# Fitting a minibinder to a glycosyltransferase surface

How do you cover a greasy surface that has a charged rim? That is the problem posed by our target, a glycosyltransferase involved in cell wall biogenesis, from candidate-phylum bacteria. Its helices display tryptophan, phenylalanine and leucine, with lysine and arginine close by. A binder has to shield the hydrophobic groups from water while leaving the charges solvated or paired.

Here is the target: MKTILVLPAYNEENYIGKLINEAKAYVDEIIVVDDHSSDKTAEKAAQAGAIVLKHLINLKKAAALKTGTEAALERKAEIIIFMDSDGQHLPKDLPRFIQPLIEEGYDIVIGARKGGQTMPLFRRWGNQLLEWAARFLFKIKIKDIQSGYRSFRADCYKYLHWQSNGYHADAEMTIRTGKFHLKFKQIFIETIYHDDFKGMTVVDGLYLLAQIFLWRIKL

And here is the starting minibinder, 91 residues long: GPRYKKLSDNHYDFESNDDFIEFLDDQAKNASKENIEGFLNFAEQAIKILEKILDVLEKNKGKVSDEIIKEFETFKKHVEDEADLLKKFLQ

Here is the predicted structure of the unmutated complex.
């Protein structure tokens, strides 16, 4: 099955080339969507052998993923994979995202960050509340609603087609997986944190929760 | 055996709300006041949002299914139960 990796990129000149060189062993094609970088991201991606698409202005991750997905579909992808381009995801995990779609009949595979730095308990409890909201409102039992490492059958894009921007695109795909009763598998992945933590603030968590509520009403 | 399962350092598996309540009780025994208060603040704000949503949905009965209203009521009760449990550890 033709497998295309889609990499949204914004000012990732330090990571993009190595990532592409490692990932090309596992996929048929790599599309990098350069979201109007000011550094050498696009140049280094092209030099590493990726197909590079450039946005005329910065449109954020959700738009970059959409651009890359549409290009992958035009190139006859049967499997599409999303990975962050900032060095936090490991290309060696790509087979774990591909094999369940080919061999086990899954529609989508969603990564879940295994751990790493100890998260304050209230943030862990807050994250679990978000997971319960998805479970109660969309009947999907899932960890790490916002994980950026995922794969899906191209035939399923019509169900997964998101309208959200930023953080909410990944969560919307998760919610749509539940809404349309897609067969999903979740795998736990290692995530490399280069400096500071990231993760949602309390305010970001409340906005996502409100968005999940609105999706139950509108979707 | 335990009513919940550790999947990783930050992830646990729960079959029911009662399993999650047991998990919170176990965790709260060793949690700092600051962690409990942080979650209670988040939970109380979530309850306020749910109350506003439910008020709107009730005023628009007939345009929304009773199932949607019940789903939001069930989730609000879940959050209230979590908050009520954790409040015991601040007394």
């Amino acid at each position: 099955m033709k497998t295309i990796l889609v990499l949204p990129a914004y000012n990732e000149e330090n990571y993009i080339g190595k990532l592409i060189n490692e990932a090309k062993a596992y996929v048929d094609e790599i599309i990098v969507v350069d979201d109007h970088s000011s550094d050498k991201t696009a140049e280094k991606a092209a030099q590493a052998g990726a197909i590079v698409l450039k946005h005329l202005i910065n449109l954020k991750k959700a738009a970059a993923l959409k651009t890359g997905t549409e290009a992958a579909l035009e190139r006859k992808a049967e499997i599409i994979i999303f990975m962050d381009s900032d060095g936090q995801h490991l290309p060696k995990d790509l087979p774990r995202f591909i094999q369940p779609l080919i061999e086990e009949g899954y529609d989508i595979v969603i990564g879940a960050r295994k751990g790493g730095q100890t998260m304050p308990l209230f943030r862990r409890w807050g994250n679990q509340l978000l997971e319960w909201a998805a479970r109660f409102l969309f009947k999907i039992k899932i960890k790490d609603i916002q994980s950026g490492y995922r794969s899906f059958r191209a035939d399923c894009y019509k169900y997964l087609h998101w309208q959200s921007n930023g953080y909410h695109a990944d969560a919307e795909m998760t919610i749509r997986t539940g809404k349309f009763h897609l067969k999903f598998k979740q795998i736990f992945i290692e995530t490399i944190y280069h400096d500071d933590f990231k993760g949602m603030t309390v305010v970001d968590g409340l906005y996502l929760l409100a968005q999940i509520f609105l999706w139950r009403i509108k979707l | 055996g335990p009513r919940y399962k550790k999947l990783s350092d930050n992830h646990y598996d729960f079959e029911s709300n009662d399993d999650f309540i047991e998990f919170l009780d176990d965790q709260a025994k060793n949690a700092s006041k600051e962690n409990i208060e942080g979650f209670l603040n988040f939970a109380e704000q979530a309850i306020k949002i749910l109350e506003k949503i439910l008020d709107v949905l009730e005023k628009n009965k007939g345009k929304v299914s009773d199932e949607i209203i019940k789903e939001f009521e069930t989730f609000k009760k879940h959050v209230e139960d979590e908050a009520d449990l954790l409040k015991k550890f601040l007394q």

Every structure we discuss is computed, so take each effect on binding as a prediction and not a measurement. Each trial makes an edit to the best design so far, which I call the template.

## Helix 2 beside target F122

We begin with G38F, and here's the takeaway: predicted binding deteriorates. Binder G38, in helix 2, only grazes target F122. With phenylalanine there, the binder cannot be placed reliably, so we have no new contacts to inspect. Perhaps the ring needs more room than this spot offers.

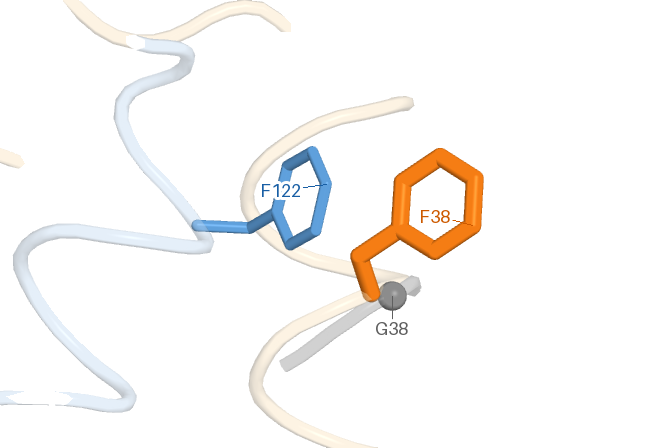
G38F beside target F122, with the old side chain in gray, the new one in orange and the target in blue. Only one of the repeated predictions is pictured each time, with dashes for its possible hydrogen bonds; only those that persist from model to model count as bonds in the text.

## The loop after strand 2 and the helical face

Next comes F14L. With the template as reference, predicted affinity decreases. Binder F14 sits in the loop after strand 2, resting against target Q128 and W132 while its backbone hydrogen-bonds to target R135 and K141. The variant gives no dependable bound structure. Leucine is still hydrophobic, so my inference is that the size or flatness of the ring matters beside the tryptophan.

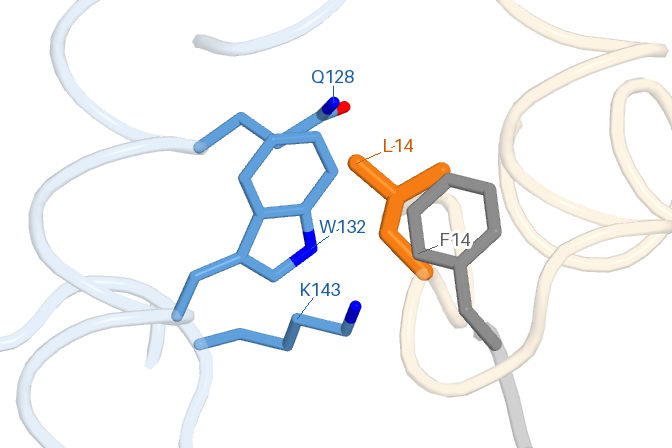
F14L with target Q128, W132 and K143.

In helix 3, the F72M variant trails the template in modeled binding. Binder F72 lies among target L137, F213, R216 and I217. Where methionine would settle is unclear, because the whole complex becomes uncertain. A flexible chain may fill this patch less well than a rigid ring.

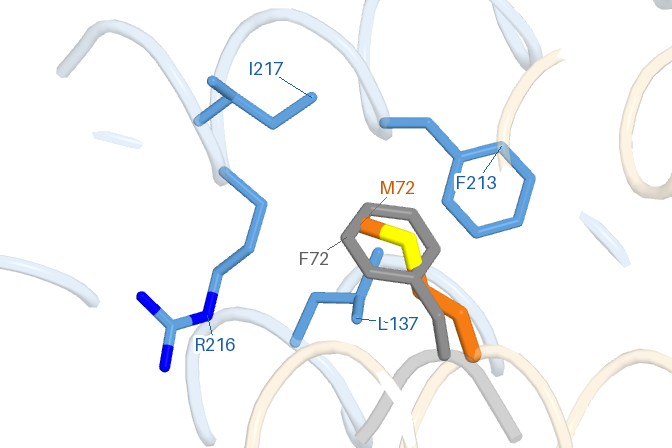
F72M among target L137, F213, R216 and I217.

After F42Q, expected binding is worse than the template's. Binder F42, in helix 2, covers target G126, L129, G205 and L206. Glycines leave shallow hollows on a helix that a ring can lie against. No trustworthy pose emerges for the variant, but burying a polar amide in that setting would plausibly be costly.

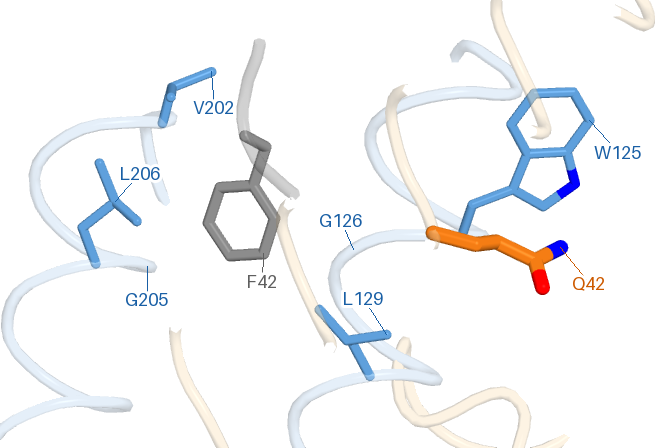
F42Q laid onto the template's pose, with target W125, G126, L129, V202, G205 and L206.

Back in helix 3, the takeaway for F72I is that predicted binding deteriorates. We cannot tell whether any of the phenylalanine's contacts with target L137, F213, R216 and I217 survive, since the variant's placement is in doubt. Both branched isoleucine and flexible methionine fall short, which suggests that hydrophobicity alone is insufficient here.

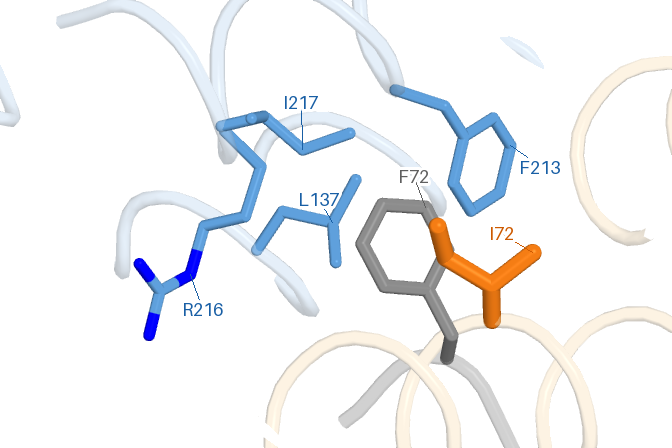
F72I with target L137, F213, R216 and I217.

Following F14N, computed affinity drops relative to the template. The ring that lies against target Q128 and W132 becomes a small amide, and the binding geometry is left unresolved. Asparagine and leucine could both, in principle, make the same backbone hydrogen bonds as phenylalanine, so the missing ring is the likelier shared cause.

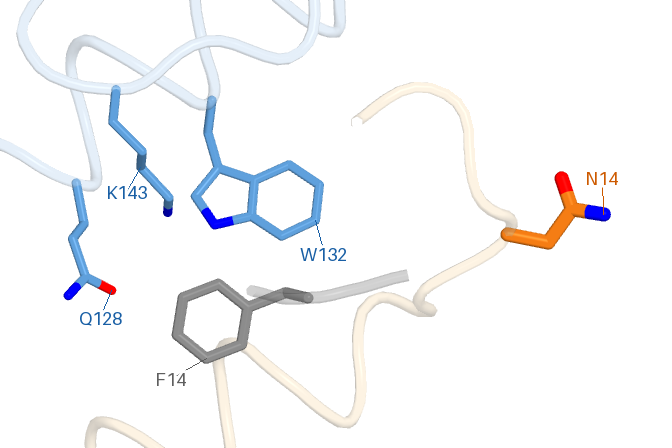
F14N laid onto the template's pose, near target Q128, W132 and K143.

Now consider a charge reversal, E71R. Binding by this variant is predicted to lag behind the template's. Binder E71, in helix 3, forms salt bridges with target K139 and R216. Arginine would put a positive charge beside those positive groups. Repulsion is a reasonable reading, although we have no reliable complex to check it against.

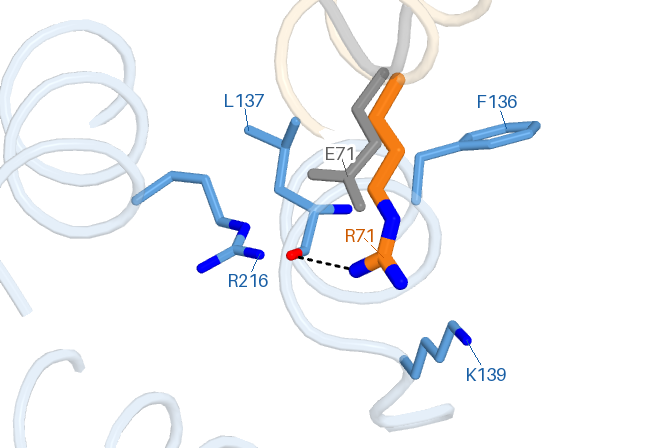
E71R near target F136, L137, K139 and R216.

## The strands around target F188

After S8E, predicted binding is better than the template's. Binder S8, in strand 1, just brushes target K114 and F188, whereas the longer glutamate lies against F188. Neighboring binder D9 also comes into contact with target K114, while binder E15 loses its backbone hydrogen bond to target R135. The extra reach may help, as may a negative charge near a lysine. S8E joins the template.

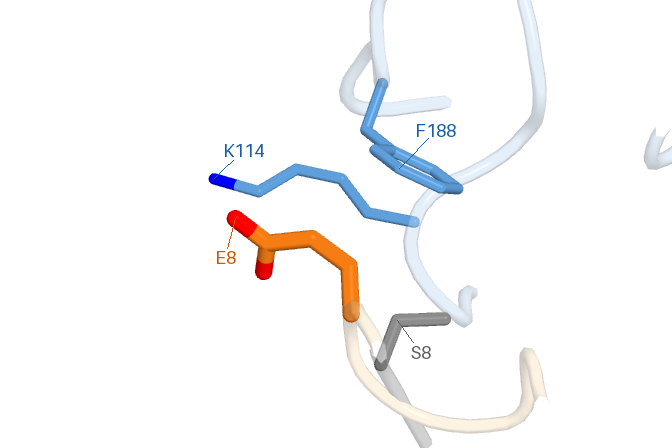
S8E beside target K114 and F188.

On that background we try H11Y, and the takeaway is that modeled binding improves greatly. Binder H11, in strand 2, hydrogen-bonds to the backbone of target R113 and touches target K143 and F188. Tyrosine keeps all of this and also presses against R113. Elsewhere, binder D9 loses touch with target K114, and binder L57 with target I217. The larger ring seems to add useful surface while preserving the polar link. We carry H11Y forward.

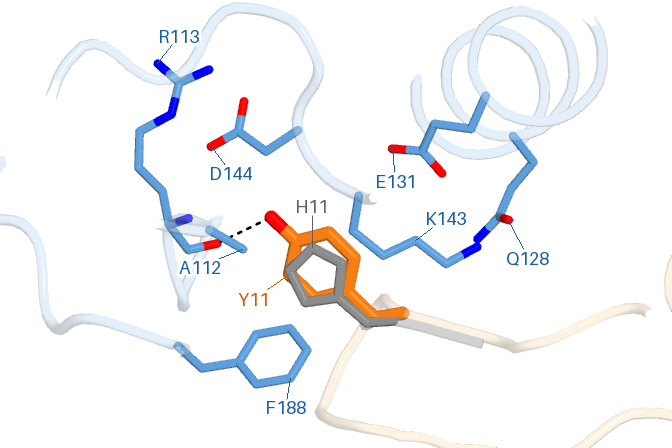
H11Y with target A112, R113, Q128, E131, K143, D144 and F188.

## Around the target helix bearing W125 and W132

With F23M, predicted affinity rises far above the template's. Binder F23, in helix 1, has no consistent contact with the target, but methionine reaches target Q128. Binder I49 also gains a contact with target A210. These are modest changes for so large an effect; the flexible side chain may let the binder's helices settle more closely. The template now holds S8E/H11Y/F23M.

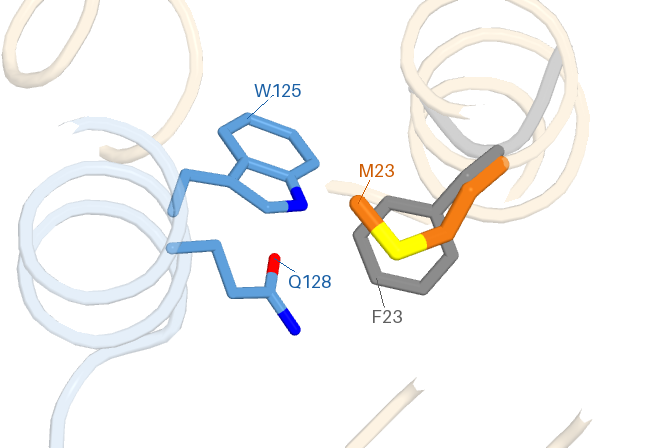
F23M beside target W125 and Q128.

One position along, the L24A variant trails the template in computed binding. Binder L24 leans on target W125, and alanine keeps no lasting contact. The binder shifts: its L7 and E8 leave target F188, and its Y11 gives up the hydrogen bond to target R113 and meets target P100, K185 and I187. The leucine may therefore help position even the strands.

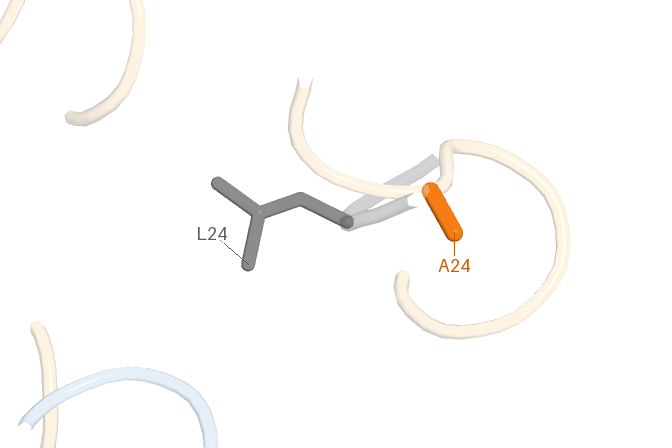
L24A with the template laid onto the variant's pose and no target residue near enough to draw.

After F42H, expected binding is far worse than the template's. Where phenylalanine spans target G126, L129, G205 and L206, histidine touches only target V202. The pose moves, and although binder helix 3 gains contacts, binder L7 and E8 lose target F188 and binder Y11 loses its hydrogen bond. Taken with F42Q, this suggests that the patch disfavors polar side chains, even aromatic ones.

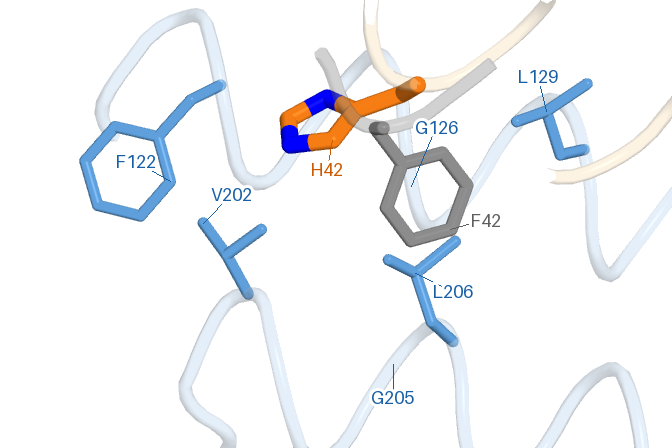
F42H with target F122, G126, L129, V202, G205 and L206.

Here's the takeaway for L24Y: predicted binding deteriorates sharply. The leucine's contact with target W125 disappears, and tyrosine finds no stable partner on the target. In the altered pose, binder F20 meets target Q186 and F188, while binder Y11 comes away from target R113. Since a smaller and a larger residue both fare worse, the position appears to call for leucine's intermediate size.

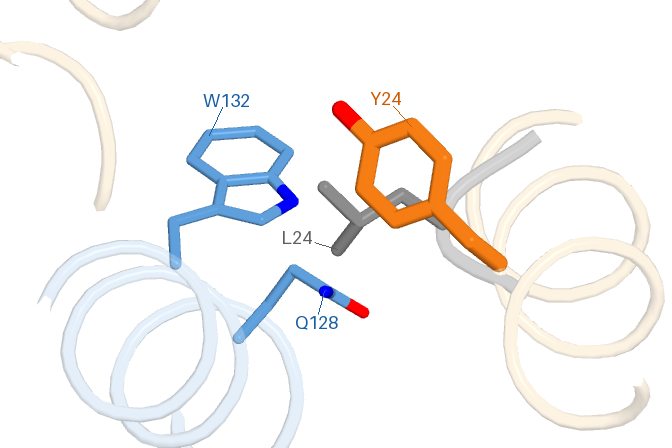
L24Y with target Q128 and W132, the template laid onto the variant's pose.

Following N17H, in helix 1, modeled affinity stays about level with the template's. Asparagine and histidine both rest against target W132. Binder E15 regains its backbone hydrogen bond to target R135, with no clear net benefit. The position seems to tolerate either residue, and the template keeps N17.

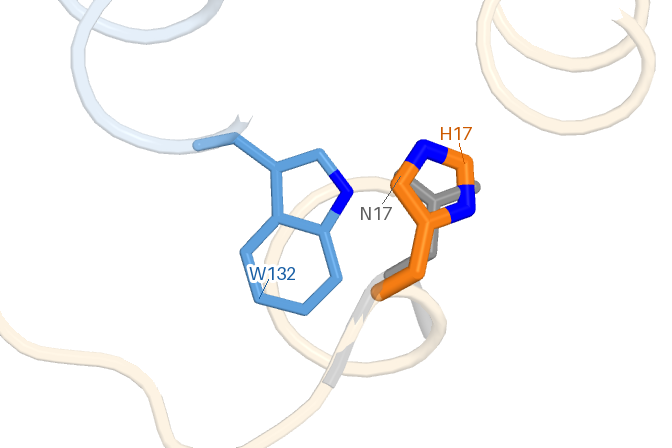
N17H beside target W132.

Binding by the A31M variant is predicted to fall far behind the template's. Binder A31, in the loop between helices 1 and 2, touches target W125, and so does methionine. Yet the binder moves, its Y11 stops packing against target R113 and F188, and its E15 loses a salt bridge to target R135. The added bulk probably keeps the local contact at the expense of the wider fit.

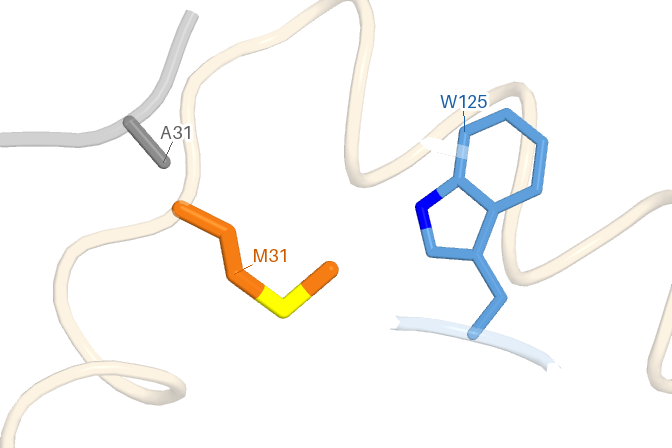
A31M beside target W125, with the template laid onto the variant's pose.

## The whole interface

The best design overall is S8E/H11Y/F23M, predicted to bind far better than the start, with a confidently modeled interface.

Its sequence is: GPRYKKLEDNYYDFESNDDFIEMLDDQAKNASKENIEGFLNFAEQAIKILEKILDVLEKNKGKVSDEIIKEFETFKKHVEDEADLLKKFLQ

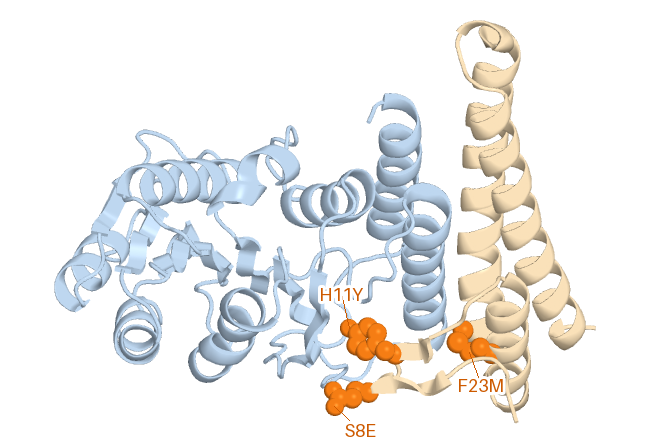
The final complex, with the target in pale blue, the binder in pale orange and the S8E/H11Y/F23M side chains as orange spheres.

So what does this target want? Over its hydrophobic helices, the predictions favor phenylalanine at binder position 14 against target W132, at 42 over target G126 and G205, and at 72 beside target F213. Binder F20, F39 and F75 also cover this face, though no trial tests them. Around target W125 they favor the close fit of binder L24 and A31, with a flexible M23 reaching target Q128.

At the rim, they favor binder Y11, a ring that both packs and hydrogen-bonds at target R113, and acidic side chains facing basic ones. In the final model, binder E8 pairs with target K114 and binder E71 with target R216.

As for what to avoid in the binder, the predictions argue against losing the rings at 14 and 72, adding polarity at 42, placing a positive charge at 71, adding bulk at 31 or 38, and straying far from leucine's size at 24.